Nanobody mutants against the plasmid stabilization system protein

The target is the plasmid stabilization system protein from Methanomicrobiales.

Target sequence: MTFAVLFRQSAADFLHSLPEKSQRIITAKLAILRIDPYPGSGGDKERLNTDDTEVFRLHIGRTFTAIYLIHTDRNRVEITHLMTIEQAHKRYGRL

Starting nanobody, numbered sequentially along the chain: EVQLVESGGGLVQPGGSLTLSCAASGSTSSIVYTAWYRQAPGKKRELVAGISFSGSTNYMDSVKGRFTISRDNAKNSVYLQMNSLRAEDTAVYYCAAISQTREVELPLYWGQGTLVTVSS

Backbone model:
């Protein structure tokens, strides 16, 4: 079972603004979401506590965070935000 | 576009070993993740092992310690070394690759599969 992974334009724009090496690192990590987008025992994927539908966070090394939605009825993952850890801290607070 | 061709499948006795190869052609420099999946008759296709462009690997629990995934960039190939094979490892093994793209979707490519039969 696999999921399509799609970027919102702003997340794609952020990704493509980065050095090529960073783009490859981020993309390789996001590739795992095609296989298993749900949190498990590994800890790098986390459900966010929101009022909305299933919203998740993926840590990408020590530098980046992706925010994504899972659209289970269509087997799609939508990357809504891609940002640095510092930007994520400002937006969602420190854990 | 990426094309993937698997090879190395065959008939082997329990406890034996096989090496599967996945040769990639086309836009191979865009590949960021390559994985082996398997599908036994009447079962869902399942992830066996994966390797990222940086060399990071992951394995399903039932194959840890028995299977090793590796990559040879010069040959654009990914290998699955399968040791201590068991009857339950019998399946068609598929290579899959995920590529970086300038579009808004991560493309996924599949090979046609290679059959592994573990039987006496």
């Amino acid at each position: 079972m696999t999921f399509a992974v799609l970027f919102r334009q702003s997340a794609a724009d952020f990704l493509h603004s980065l050095p090529e090496k960073s783009q490859r690192i981020i993309t390789a990590k996001l590739a795992i979401l095609r296989i298993d987008p749900y949190p498990g025992s590994g800890g790098d994927k986390e459900r966010l506590n929101t009022d909305d539908t299933e919203v998740f966070r993926l840590h990408i090394g020590r530098t980046f965070t992706a925010i994504y939605l899972i659209h289970t009825d269509r087997n799609r993952v939508e990357i809504t935000h891609l940002m640095t850890i510092e930007q994520a801290h400002k937006r969602y607070g420190r854990l | 576009e990426v094309q993937l061709v698997e090879s190395g499948g065959g008939l082997v006795q329990p406890g034996g070993s096989l090496t599967l190869s996945c040769a990639a052609s086309g836009s191979t420099s865009s590949i960021v993740y390559t994985a082996w999946y398997r599908q036994a008759p009447g079962k869902k296709r399942e992830l066996v092992a994966g390797i990222s462009f940086s060399g990071s690997t992951n394995y399903m629990d039932s194959v840890k310690g028995r299977f090793t995934i590796s990559r040879d960039n010069a040959k654009n190939s990914v290998y699955l070394q399968m040791n201590s094979l068991r009857a339950e490892d019998t399946a068609v093994y598929y290579c899959a690759a995920i590529s970086q793209t300038r579009e808004v979707e991560l493309p996924l490519y599949w090979g046609q599969g290679t059959l592994v039969t573990v039987s006496s």

All structures and outcomes here are computed predictions, untested by experiment.

1. Q: Is the nanobody mutant F53D+R102H worth synthesizing for tighter binding? A: No, it is predicted to bind worse than its parent, the starting design. In the parent, F53 rests on target R24, I25 and A28, while R102 only grazes target H16. The mutant has no reliable pose. Losing the aromatic ring is a plausible cause, though the two changes are not separated.

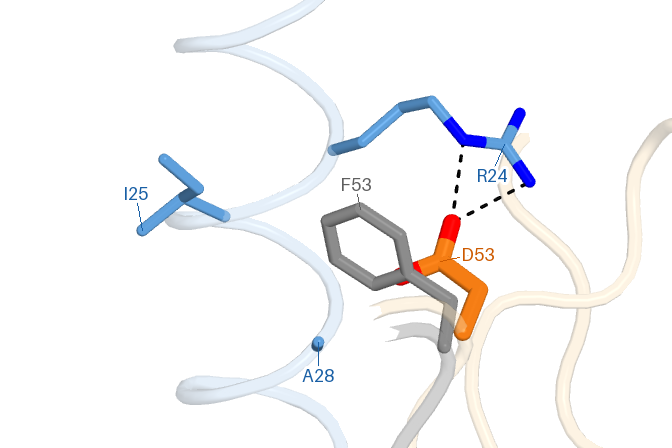
F53D beside target R24, I25 and A28, with the old side chain gray, the new one orange and the target residues blue. These views use one predicted model apiece and draw its polar contacts as dashes; a bond that most other predictions lack is treated as absent in the text.

2. Q: Does V32I+I98D+V104L gain or lose affinity? A: It loses a great deal of predicted affinity. The parent's V32 lies against target T27 and A28, I98 meets target A31 and R34, and V104 pairs its backbone with target F7. Three contact points change together, and without a dependable model of the complex none can be singled out.

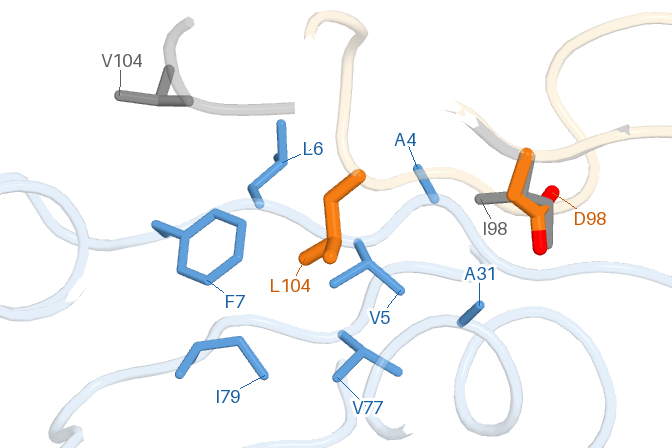
V104L+I98D overlaid on the parent's pose, near target V5, L6, F7 and A31.

3. Q: Is V32I+Y33F+T101N a stronger or weaker binder than the parent? A: A far weaker one, by prediction. The parent's V32 and Y33 cover target helix residues T27, A28, A31 and I35, and T101 makes a backbone hydrogen bond to target H16. V32I adds just one carbon and Y33F removes just a hydroxyl, yet together with T101N they leave the binding pose uncertain.

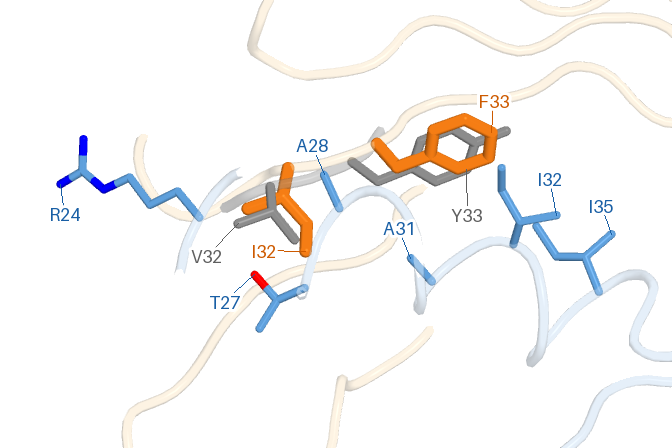
V32I+Y33F beside target T27, A28, A31 and I35.

4. Q: With Y33S+T101S+L108D, does the binder hold the target any differently? A: Yes, its modelled hold is much poorer. In the parent, Y33 contacts target A31 and I35, T101 bonds to target H16, and L108 leans on target T2 and R34. No trustworthy pose emerges, perhaps because two large side chains give way to small polar ones that bury less surface.

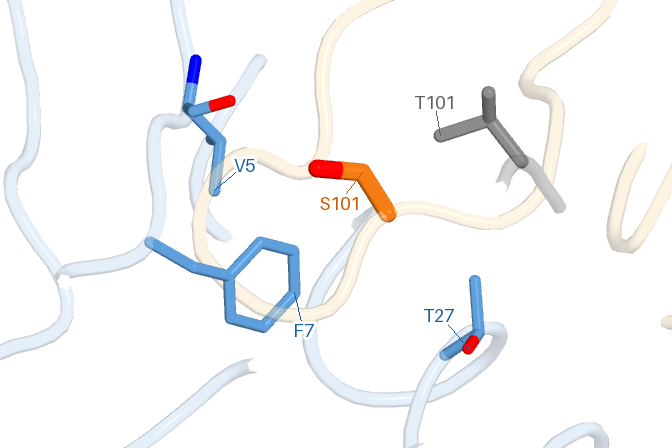
T101S superimposed on the parent's pose, with target V5, F7 and T27.

5. Q: Is V32Q+E105D+P107R worth making for tighter binding? A: No, it is expected to bind far worse. The parent's V32 sits on target T27 and A28, E105 lies along target L6, and P107 brushes target R34. The mutant cannot be placed reliably. Glutamine may suit that small patch poorly, and arginine both removes proline's rigidity and could repel target R34.

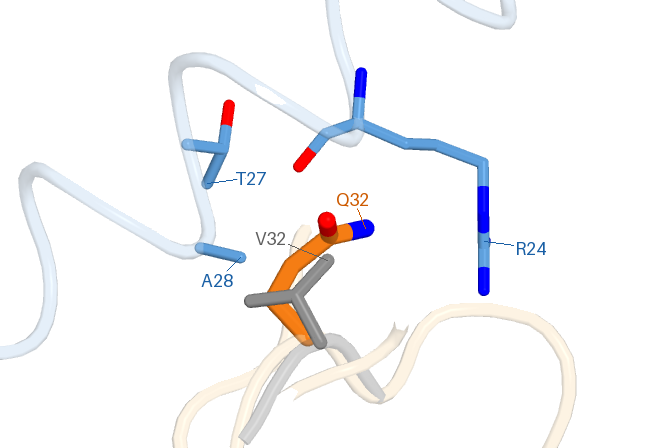
V32Q overlaid on the parent's pose, with target R24, T27 and A28.

6. Q: Does S54L+N58R raise or lower affinity? A: It raises predicted affinity and becomes the parent. Neither old CDR2 residue touches the target consistently. Now L54 grazes target I25, while R58 comes near target K45, another positive charge. Leucine may add a little hydrophobic contact, but these contacts do not really explain the gain.

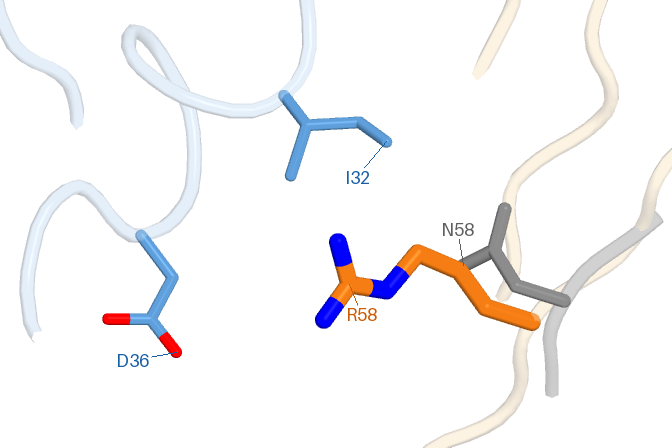
N58R beside target I32 and D36.

7. Q: Which describes Y33N+L106Y+P107V, stronger or weaker? A: Far weaker in the prediction, with no settled pose. The parent's L106 makes backbone hydrogen bonds to target V5 and R34 and nestles among target V5, L30, A31 and R34. Tyrosine may be too bulky there. Losing the Y33 ring from target A31 and I35, or the rigid P107 near target R34, could also matter.

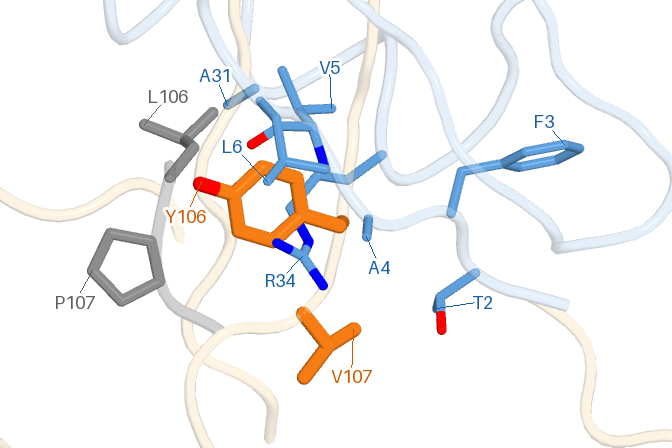
L106Y+P107V placed on the parent's pose, near target V5, L6, A31 and R34.

8. Q: Does swapping in I98D+Q100L+V104L alter the binder's grip? A: Yes, the computed grip weakens greatly. The parent's Q100 hydrogen-bonds to target E20 and lies against target R24 and T27, and a leucine side chain cannot make such a bond. I98, on target A31 and R34, and V104, paired with target F7, change too. With no credible pose, the cause stays open.

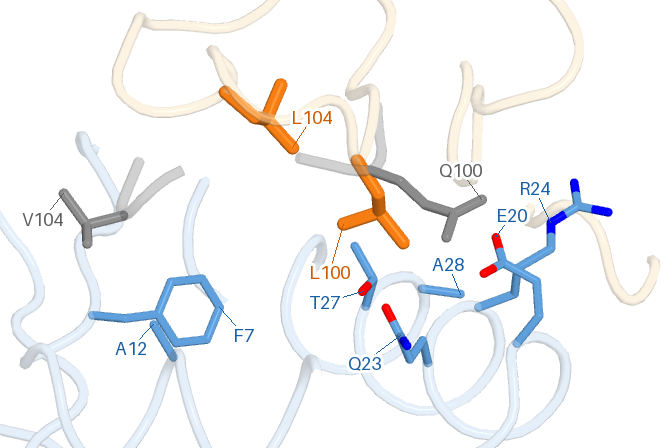
Q100L+V104L overlaid on the parent's pose, with target F7, E20, R24 and T27.

9. Q: Would S99N+V104F+L108D be worth synthesizing to improve binding? A: No, predicted binding is far worse, and the pose is uncertain. In the parent, S99 skims target T27, V104 bonds to the backbone of target F7, and L108 contacts target T2 and R34. L108D also features in mutant 4's large loss, which suggests, without isolating it, that leucine's nonpolar contact is useful.

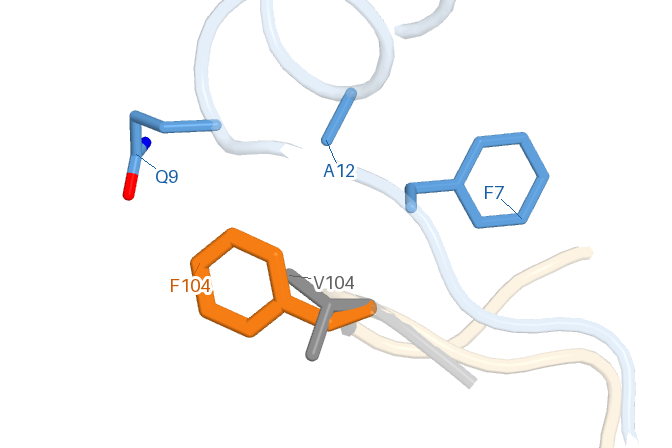
V104F beside target F7, Q9 and A12.

10. Q: Does T101V+R102N gain or lose affinity against the parent? A: It loses modelled affinity. V101 rests against target F7 and L15, but the backbone hydrogen bond from T101 to target H16 is gone. N102 also gives up the light touch R102 has on that histidine. The new hydrophobic contact apparently fails to repay these losses.

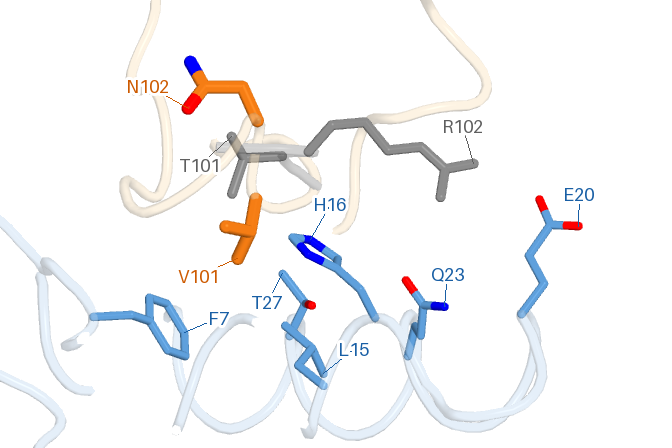
T101V+R102N near target F7, L15 and H16.

11. Q: Is F53R+R58D+Q100L stronger or weaker than the parent? A: It is predicted to be much weaker and has no reliable pose. Replacing F53 takes a ring off target R24, I25 and A28 and could put a positive charge beside that arginine. Q100L removes the amide that bonds to target E20. Any relief R58D offers near target K45 seems insufficient to compensate.

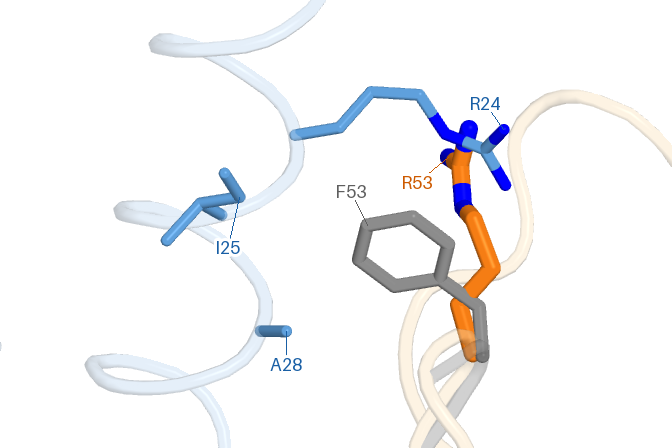
F53R superimposed on the parent's pose, with target R24, I25 and A28.

12. Q: If we swap in S29Y+Q100N+L106Y, does the hold differ? A: Yes, the expected hold is far looser. The parent's S29 grazes target R24, Q100 reaches target E20, and L106 fits between target V5 and the helix carrying L30. The new contacts cannot be trusted, but a second large loss involving L106Y is consistent with limited room there.

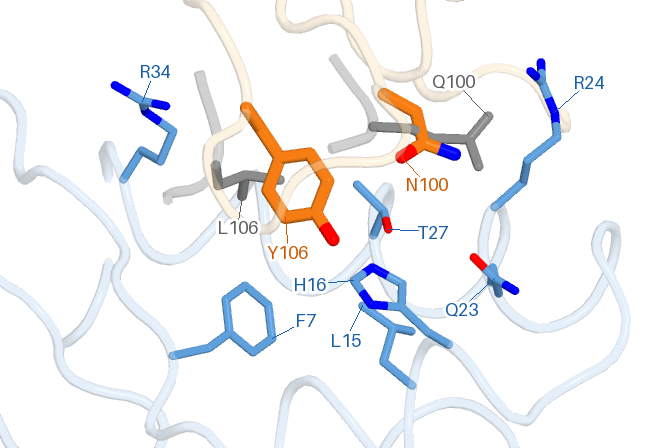
L106Y+Q100N with target F7, Q23, R24, T27 and R34.

13. Q: Is R102S+E103G+V104S worth making if the goal is tighter binding? A: Yes, predicted binding improves, and this mutant becomes the parent. Before and after, position 102 brushes target H16, position 103 brushes target A12 and H16, and position 104 pairs its backbone with target F7. The contacts therefore leave the gain unexplained. Smaller residues might let CDR3 settle with less strain.

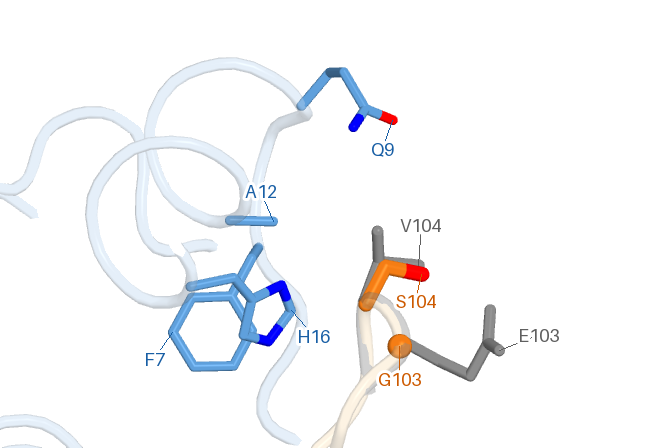
V104S+E103G near target F7, Q9, A12 and H16.

14. Q: Does R58M+S102Q+S104R gain or lose affinity? A: It gains computed affinity, and all three changes carry forward. M58 trades the like-charge approach to target K45 for nonpolar contact with target I32. R104 keeps the backbone pairing with target F7, adds another hydrogen bond to that backbone, and lies along target R8 and Q9. Q102 only skims target H16 and Q23, so positions 58 and 104 are the likelier contributors, though neither is tested alone.

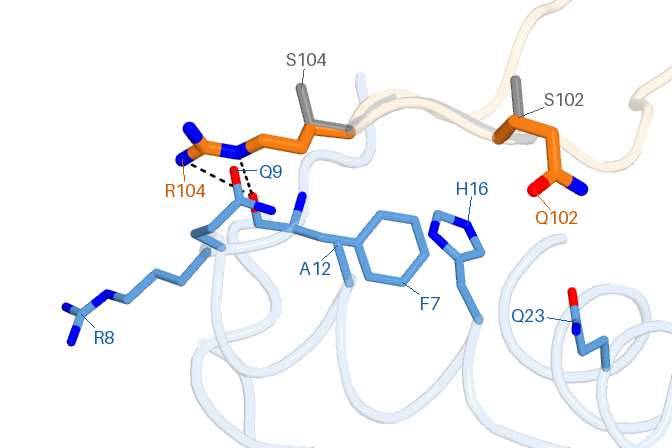
S104R+S102Q beside target F7, R8, Q9, H16 and Q23.

15. Q: Does F53S+Q100L+Q102Y make a stronger binder or a weaker one? A: A weaker one, as modelled. S53 scarcely reaches target R24 and A28 and misses target I25, while M58 loses target I32. L100 keeps contact with target R24 and T27 and adds Q23, and Y102 merely grazes target H16. The thinner hydrophobic cover from CDR2 is the most plausible cost.

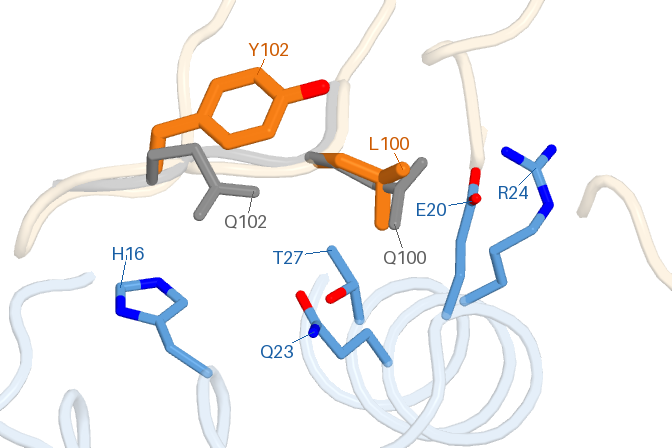
Q100L+Q102Y near target H16, Q23, R24 and T27.

16. Q: With I98D+Q102S+R104L, does the binder hold on any differently? A: Not really; predicted binding is about the same, and the parent stays. D98 still meets target A31 and forms a salt bridge with target R34. L104 retains the backbone pairing and target Q9, but loses the extra hydrogen bond and target R8. S102 brushes target H16. Elsewhere, Q100, L106 and L108 lose target T27, L30 and T2, respectively. The salt bridge may offset these losses. D98 and L104 also occur in mutants 2 and 8, so their effect seems to depend on the surrounding sequence.

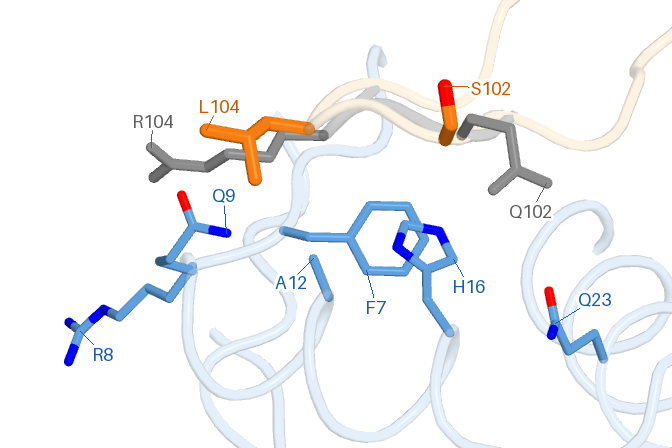
R104L+Q102S beside target F7, R8, Q9 and H16.

17. Q: Is R104V+L106V+L108Y worth synthesizing for a tighter complex? A: No, it is predicted to bind far worse. Both backbone pairings survive, but V104 touches target F7 in place of R8 and Q9 and lacks the extra hydrogen bond. The shorter V106 loses target L30 and the bond to target R34, and Y108 keeps target R34 but loses T2. Y33 and Q100 also slip off target I35 and T27. New contacts from V32, Y37 and L54 to target R24, I35 and I25 apparently cannot compensate.

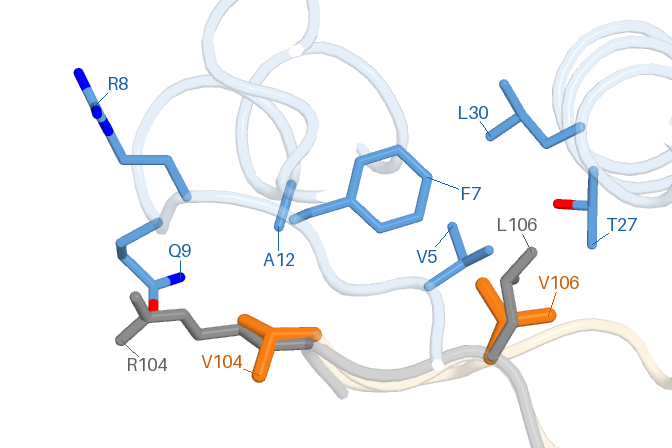
L106V+R104V with target V5, F7, R8, Q9 and L30.

18. Q: Does affinity rise or fall with I98V+Q100L+R104G? A: Predicted affinity falls. G104, having no side chain, keeps only the backbone pairing with target F7. V98 holds target A31 but no longer reaches R34, and L100 exchanges target T27 for Q23. L108 loses target T2, while V32 gains target R24. Trimming the side chains at 98 and 104 plausibly costs useful contact.

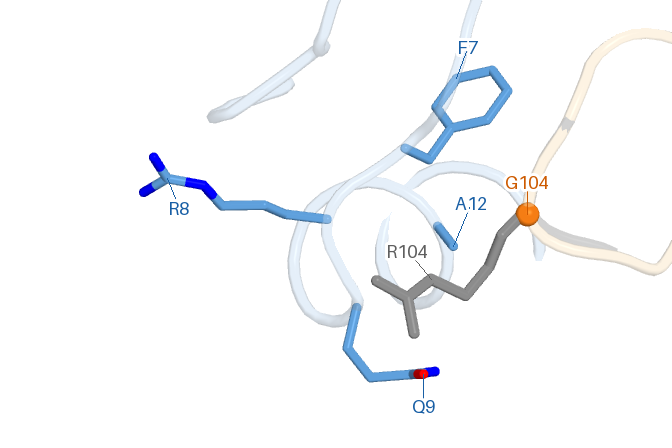
R104G beside target F7, R8, Q9 and A12.

19. Q: Which fits M58N+Q102R, stronger than the parent or weaker? A: Weaker, according to the prediction. Both positions return to their starting residues. N58 makes no lasting contact where methionine meets target I32, and R102 just grazes target H16. L108 and W110 lose target T2, although L106 gains target T27. This supports a role for M58 without separating it from position 102.

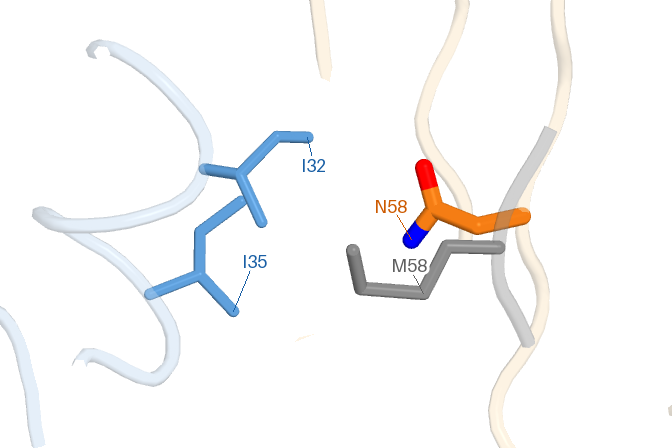
M58N near target I32 and I35.

The best design overall is mutant 14, which carries S54L+N58M+R102Q+E103G+V104R relative to the start. It is predicted to bind far better than the starting design, with a confidently modelled interface.

Final sequence: EVQLVESGGGLVQPGGSLTLSCAASGSTSSIVYTAWYRQAPGKKRELVAGISFLGSTMYMDSVKGRFTISRDNAKNSVYLQMNSLRAEDTAVYYCAAISQTQGRELPLYWGQGTLVTVSS

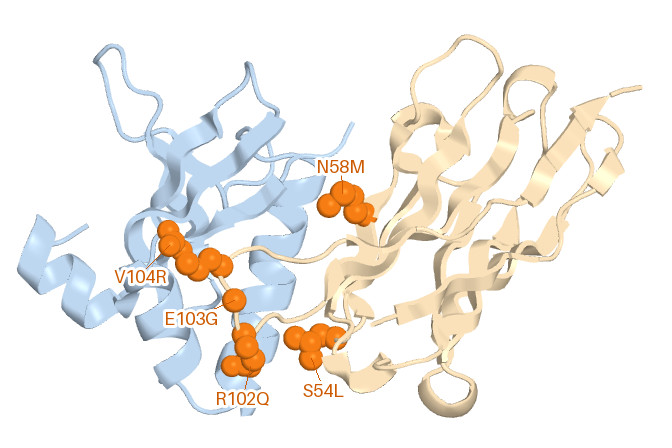
The whole final complex, with the target pale blue, the binder pale orange and the side chains that differ from the start as orange spheres.

What does this target want from a binder? The predictions favor a CDR3 whose backbone pairs with target strand residues F7 and V5 through positions 104 and 106. Position 104 accepts several side chains, with arginine adding contact to target R8 and Q9. Leucines suit 106 and 108, which reach target L30, R34 and T2, and T101 keeps a backbone bond to target H16.

Along the target helix from R24 to I35, they favor hydrophobic cover from binder V32, Y33, L47, F53, M58 and I98, with Q100 alongside. Aspartate at 98 is tolerated in one combination, where it pairs with target R34.

They disfavor mutants with small or charged residues at 53, small polar ones at 33, tyrosine or valine at 106, or aspartate at 108. Every mutant combines changes, so these preferences for single positions remain inferences.